Q: The target is a DUF4224 domain-containing protein from Xanthomonadales, possibly just one domain of it: MSALLTPDDLQALTHKRQPAAQIRELRRMGLQPIVRADGTPAITWDAVNARMQGQAAKPRPQLNLRAFQKAG

The starting nanobody, numbered sequentially along its chain, is: QVQLQESGGGLVQAGDSLRLSCTTSGSRFNIRLIGWFRQAPGEEREFGASILWSGSPNYADSVKGRFTISRDNAKNTVYLQMNSLKAEDTAVYYCAAIGFDRALGGIPTIYWGQGTQVTVSS

Predicted structure:
């Protein structure tokens, strides 16, 4: 089971302190966080690493279409 | 524009150590997460280790305790210290990062290096 990103990890990854802003930034990166009851995002390192590999597997740069089609 | 260049690969014996380097050029402040993936012949690319700009490292279970990722921000370089190498570690090692590229309007973008070969003889 993969560990969750800590609050400090989320701040470092998103450069945002507020949960709503973090969620928006994660989604801009093509990630799909779970939103907890208190509004904070939850995401695993497995999900982050899988996103990086999925973008690399896509054919050449289709820039403004970004690879949102690959969830996780 | 961000470019990633790996170095430090080579042929070693099982039990040896190697240090890989990944040097970034271009917009260094746009990198949020950088790490190492590897691909053995005939296998899917797999995660090895990554490090946030804050210095927080993360490792795949297969390399935990043997590999150490670190960064030197003054040199724009991320290192992978690989100890106690095994034949199973033979692969092309790729540096990869997620960050902003200002030439692309500041959207988050994933960058990949060209890879460096690590071969571990038994």
């Amino acid at each position: 089971m993969s560990a969750l990103l800590t609050p400090d990890d989320l701040q470092a990854l998103t450069h945002k302190r507020q949960p709503a802003a973090q969620i928006r930034e994660l989604r801009r990166m093509g990630l799909q966080p779970i939103v907890r009851a208190d509004g904070t995002p939850a995401i695993t390192w497995d999900a982050v690493n899988a996103r990086m590999q999925g973008q690399a597997a896509k054919p050449r740069p289709q820039l403004n279409l970004r690879a949102f089609q690959k969830a996780g | 524009q961000v470019q990633l260049q790996e170095s430090g690969g080579g042929l070693v014996q099982a039990g040896d150590s190697l240090r890989l380097s990944c040097t970034t050029s271009g917009s260094r402040f746009n990198i949020r997460l950088i790490g190492w993936f590897r691909q053995a012949p005939g296998e899917e690319r797999e995660f090895g280790a990554s490090i946030l700009w804050s210095g927080s490292p993360n490792y795949a279970d297969s390399v935990k305790g043997r590999f150490t990722i670190s960064r030197d921000n003054a040199k724009n370089t991320v290192y992978l210290q690989m100890n106690s190498l095994k034949a199973e570690d033979t692969a092309v090692y790729y540096c990869a990062a997620i960050g902003f590229d200002r030439a692309l309007g500041g959207i988050p973008t994933i960058y990949w290096g060209q890879g460096t070969q690590v071969t571990v003889s038994s």

A: Every structure and change in binding described here is a prediction rather than a measurement.

Q: The first candidate swaps I110→T in the nanobody's CDR3, where isoleucine rests against target R51 and M52. What happens?

A: Predicted binding is essentially unchanged, so the starting design remains the baseline. Threonine keeps the M52 contact and hydrogen-bonds to R51 and the M52 backbone, perhaps making up for its smaller nonpolar surface. Binder S50 and N58 also gain hydrogen bonds to target N49.

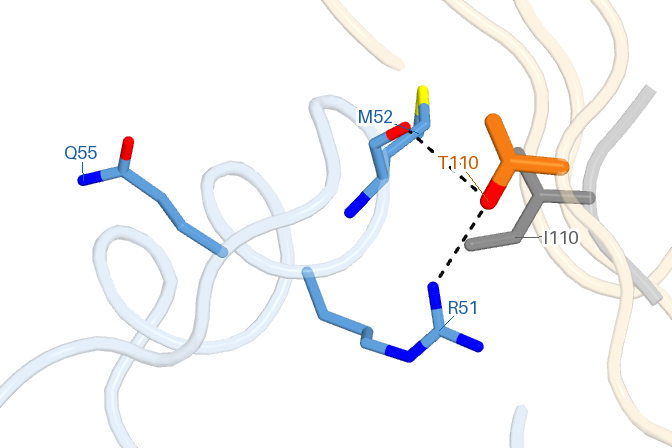
I110→T beside target R51 and M52, with the old side chain gray, the new one orange and target residues blue. These views use one predicted model apiece and draw its polar contacts as dashes; the text follows the consensus of the predictions, so the two can differ.

Q: What about F100→P/P108→A in CDR3? Both old residues touch target R28, and P108 also meets M29.

A: Predicted binding holds level. P100 has no lasting contact, while A108 keeps M29 and forms backbone hydrogen bonds with target R28 and R51. A loss and a gain may cancel. The baseline stays.

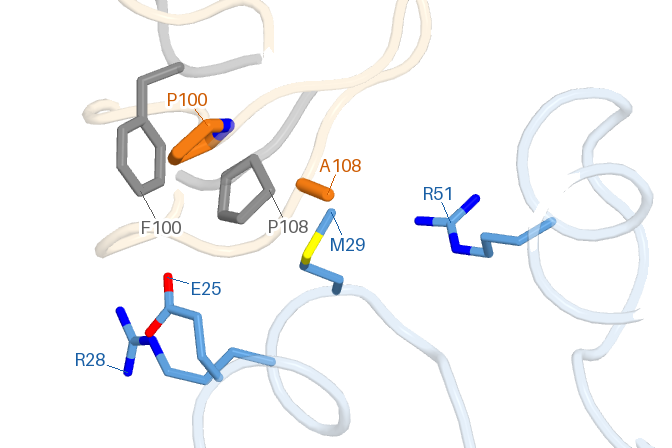
F100→P/P108→A near target R28, M29 and R51.

Q: Next is L33→E/A96→F. L33 in CDR1 lies against target W45 and M52, and A96 in CDR3 grazes M52.

A: The pair is predicted to impair binding severely, and no reliable binding arrangement emerges. A charge on a nonpolar patch could be responsible, as could a bulky ring in a small space.

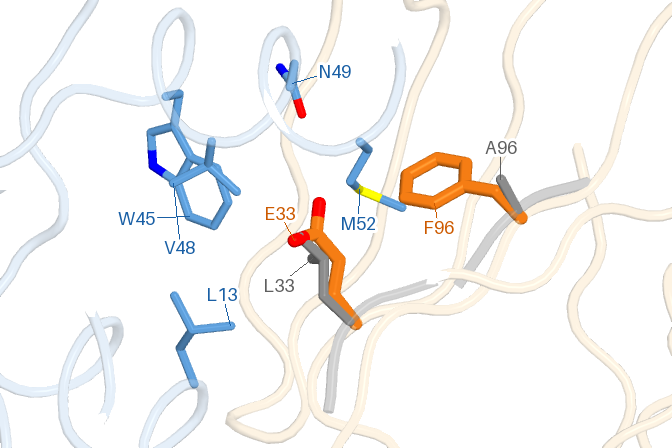
L33→E/A96→F laid onto the baseline's pose, near target W45 and M52.

Q: How does I110→M fare, again at the contact with target R51 and M52?

A: Predicted binding is weaker. Methionine keeps both contacts and reaches target Q55, so the contacts alone do not explain it. Since threonine is tolerated, this site may prefer a compact, branched side chain.

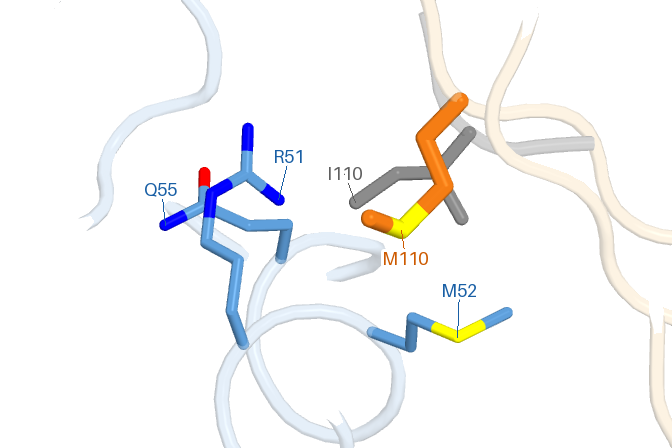
I110→M beside target R51, M52 and Q55.

Q: In CDR2, W53 touches target A12 and H15, hydrogen-bonding to H15 and the A12 backbone. What does W53→Y do?

A: It makes little predicted difference, and tryptophan stays. Tyrosine holds no stable target contact, which suggests those interactions contribute less than their appearance implies.

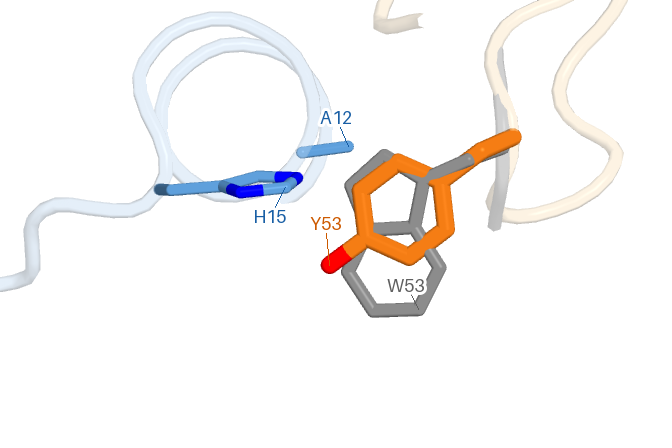
W53→Y near target A12 and H15.

Q: And L52→Y/F100→Y? L52 in CDR2 nestles among target D9, A12, L13 and W45, while F100 touches R28.

A: Predicted binding is far weaker, with no trustworthy model of the complex. Tyrosine may crowd the leucine's site, though this pair cannot separate the two swaps.

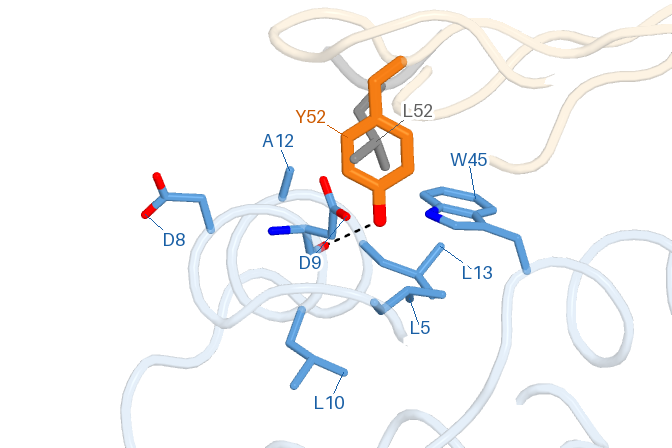
L52→Y among target D9, A12, L13 and W45.

Q: What if that leucine, between target D9, A12, L13 and W45, is swapped alone, as L52→R?

A: This is predicted to impair binding greatly, and the placement becomes uncertain. Although arginine could pair with target D9, it is probably too long and polar for the otherwise nonpolar surroundings.

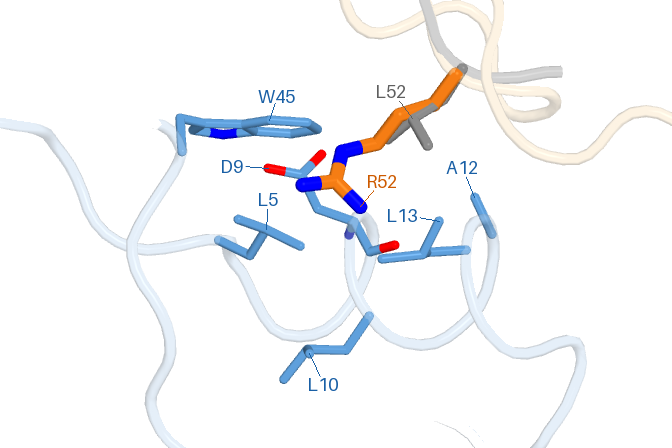
L52→R laid onto the baseline's pose, among target D9, L13 and W45.

Q: Now R32→G/I110→A. R32 in CDR1 hydrogen-bonds to the backbone of target L13 and T14 and touches L13 and H15. I110 meets R51 and M52.

A: Predicted binding falls sharply, leaving no dependable arrangement. Glycine cannot supply arginine's side-chain hydrogen bonds, and alanine offers less packing surface. Either loss could matter.

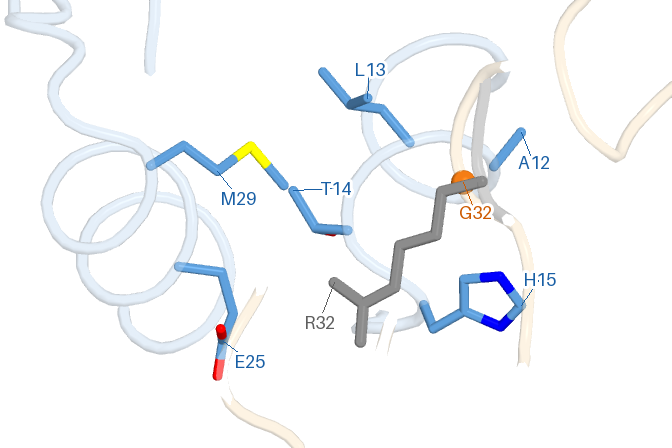
R32→G beside target L13, T14 and H15.

Q: What about L52→Y by itself, at the contact with target D9, A12, L13 and W45?

A: Predicted binding is much weaker, again without a credible pose. This swap is enough to account for the earlier pair's result. Together with arginine, it suggests that position 52 has little room for anything larger or more polar than leucine.

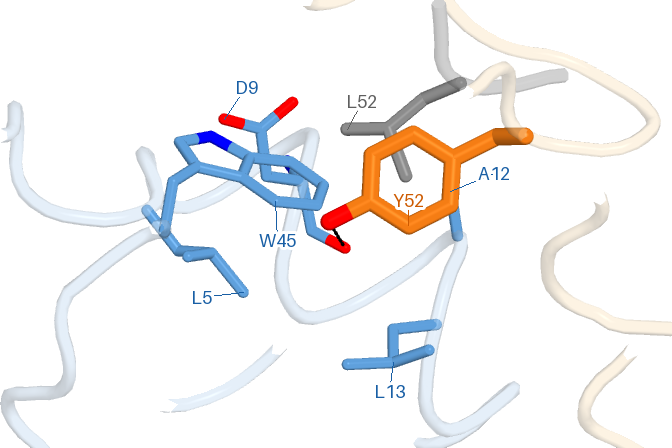
L52→Y among target D9, A12, L13 and W45.

Q: The next candidate is P57→A/P108→A. P57 in CDR2 has no regular target contact, and P108 touches target R28 and M29.

A: It is predicted to improve binding and becomes the baseline. A57 stays out of contact, and A108 keeps M29. Binder I98 gains target R51, and S50 and N58 hydrogen-bond to target N49, though those bonds also appear in candidates with no gain. Removing prolines may let the loops settle better, but neither swap can take sole credit.

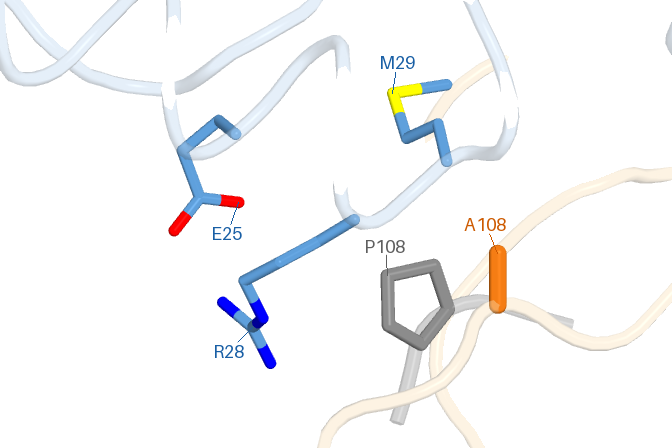
P108→A near target R28 and M29.

Q: On that baseline, what does S56→R/G106→Q do? S56 in CDR2 hydrogen-bonds to target D9, and the backbone of G106 in CDR3 bonds to target R28.

A: Predicted binding is weaker. R56 forms a salt bridge with D9 and touches target W45, while Q106 keeps the backbone bond. These contacts do not explain the decline, and either swap may cause it.

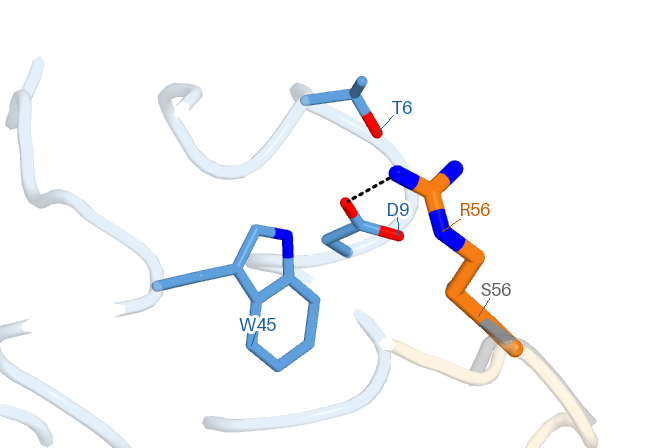
S56→R near target D9 and W45.

Q: F100 now lies against both target R28 and M29. How does F100→R do?

A: It is predicted to impair binding. Arginine gains a salt bridge with target E25 but gives up the ring's packing. The contact between binder I98 and target R51 goes too, as does G106's bond to R28. The charge pair apparently does not repay those losses.

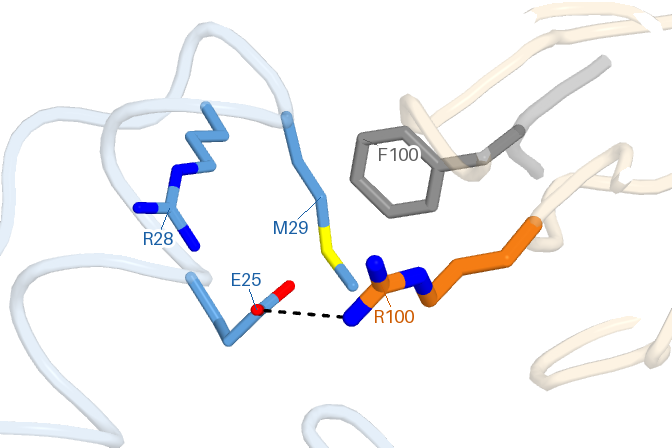
F100→R near target E25, R28 and M29.

Q: And A96→Q, where alanine only brushes target M52?

A: Predicted binding is far weaker. Glutamine touches M52 and bonds to its backbone, but binder S50 and N58 lose target N49, and I98 loses R51. A larger residue here probably nudges the surrounding interface out of place.

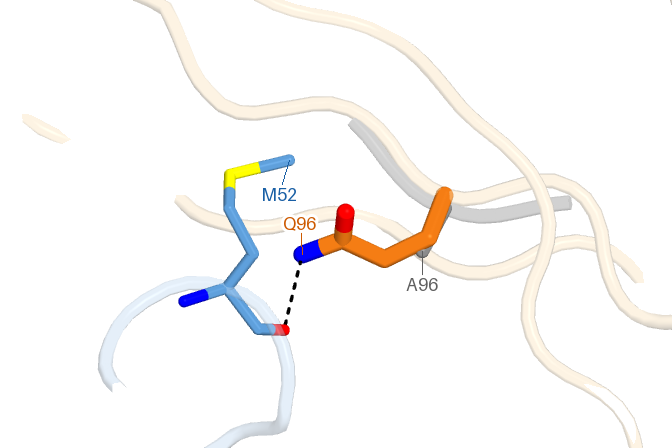
A96→Q beside target M52.

Q: What about G106→D/I107→W in CDR3? The G106 backbone bonds to target R28, which I107 only skims.

A: Predicted binding is about the same, and neither swap is kept. D106 retains the backbone bond and W107 leans on R28, but binder I98 loses target R51, possibly offsetting the added contact.

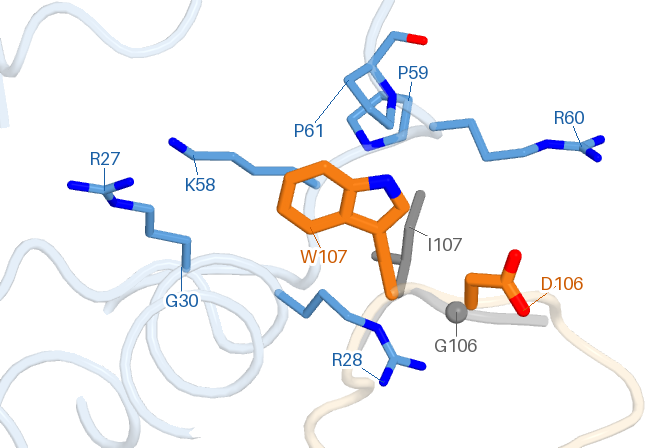
G106→D/I107→W near target R27 and R28, with the old binder laid onto the new pose.

Q: S54 in CDR2 lightly touches target A12. What does S54→N do?

A: Predicted binding is stronger, and this becomes the baseline. Asparagine rests on A12 and hydrogen-bonds to the backbone of target D8, while binder L33 shifts from target W45 to V48. The amide likely reaches a partner that serine is too short for.

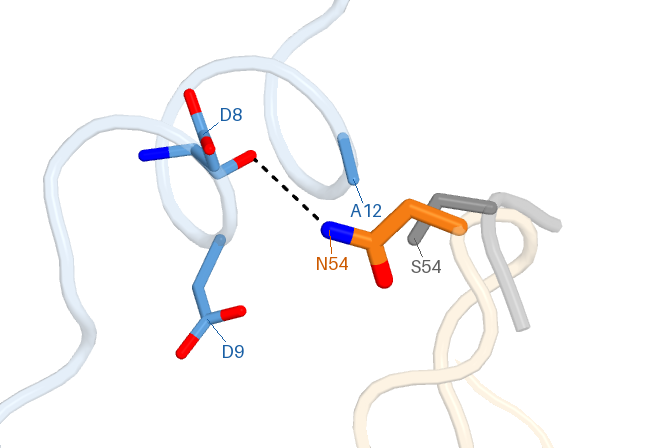
S54→N beside target D8, D9 and A12.

Q: Next is F100→K, replacing the ring that lies on target R28 and M29.

A: The swap is predicted to impair binding. Lysine pairs with target E25 but brings its positive charge close to R28. Binder R32 loses its own salt bridge to E25, and L52 and I98 each lose a contact. As with arginine, trading packing for positive charge seems unfavorable.

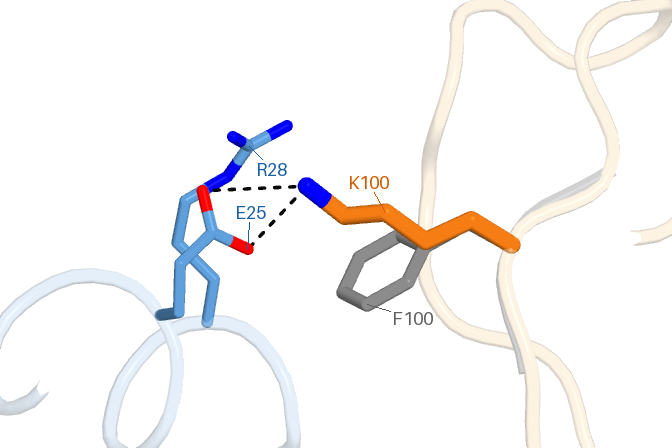
F100→K near target E25 and R28, with the old binder laid onto the new pose.

Q: And F100→Y/T109→Y? F100 touches target R28 and M29, while T109 in CDR3 has no consistent contact.

A: Predicted binding is weaker. Y100 keeps M29 and hydrogen-bonds to target E25 but leaves R28, and Y109 finds no partner. Binder I98 loses target R51 and M52, so the pair may shift the loop.

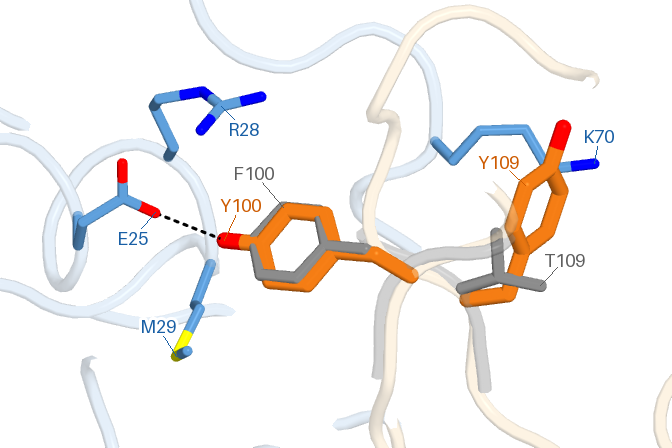
F100→Y/T109→Y near target E25, R28 and M29.

Q: G35 in CDR1 only just meets target M52. What happens with G35→R?

A: Predicted binding drops steeply. Arginine touches M52 and hydrogen-bonds to target N49, but binder L33 loses target V48 and framework W112 loses Q53. As at position 96, added bulk probably displaces neighboring contacts.

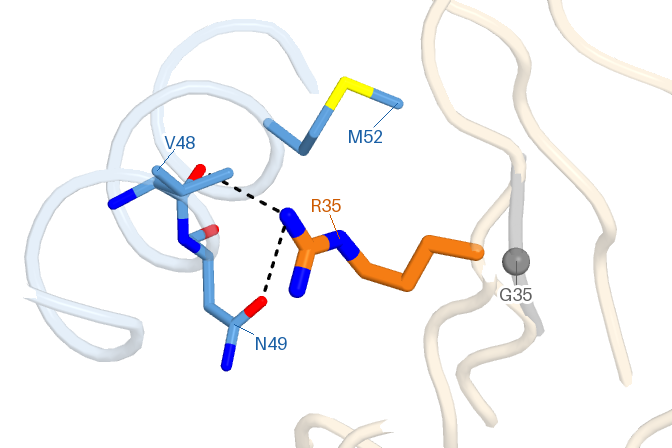
G35→R near target N49 and M52, with the old binder laid onto the new pose.

Q: What about L33→I/F100→Y? L33 touches target V48 and M52, and F100 touches R28 and M29.

A: Predicted binding is comparable, so the baseline stands. I33 keeps its contacts and adds target L13 and W45, while Y100 keeps both of its own and bonds to E25. Preserving each side chain's character may explain the tolerance, but the extra contacts bring no clear gain.

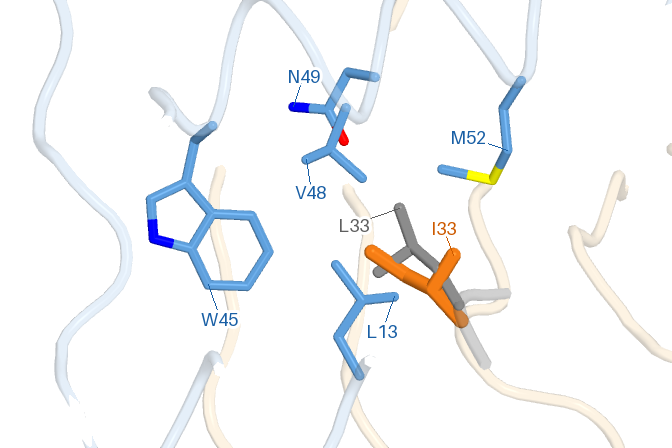
L33→I among target L13, W45, V48 and M52, with the old binder laid onto the new pose.

Q: Which design is best overall?

A: The one carrying S54→N/P57→A/P108→A, whose predicted binding is far stronger than the start's, with a confidently modelled interface. Its sequence is: QVQLQESGGGLVQAGDSLRLSCTTSGSRFNIRLIGWFRQAPGEEREFGASILWNGSANYADSVKGRFTISRDNAKNTVYLQMNSLKAEDTAVYYCAAIGFDRALGGIATIYWGQGTQVTVSS

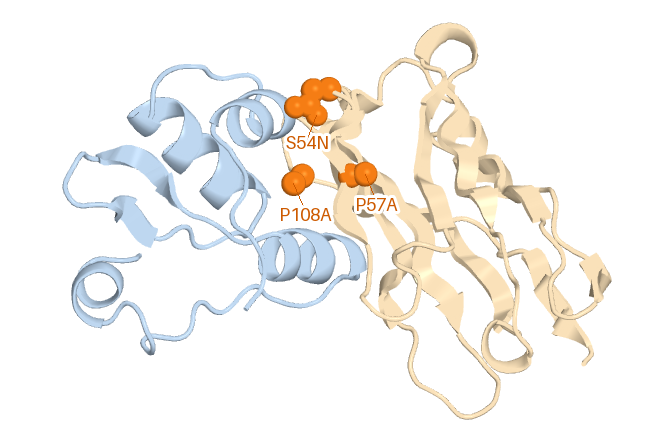
The final complex, with the target pale blue, the binder pale orange and the changed side chains as orange spheres.

Q: What does this target want from a binder?

A: The predictions favor nonpolar side chains of fitting size: binder L52 against target A12, L13 and W45, leucine or perhaps isoleucine at 33 against V48 and M52, and a compact, branched residue at 110. Binder I98, an uncharged ring at 100 and A108 cover target M29, while framework F37 and W112 meet Q53.

Around that packing, they favor short polar side chains, with binder N54 bonding to the target D8 backbone, S56 to D9, and S50 and N58 to N49. Binder R32, which reaches the target L13 and T14 backbone and E25, is worth keeping, though it is never swapped alone. Alanines at 57 and 108 are favored as a pair.

They disfavor bulk at binder 35 and 96, large or charged residues at 52, and positive charge at 100. A new hydrogen bond or salt bridge seems to help little when it costs the packing already in place.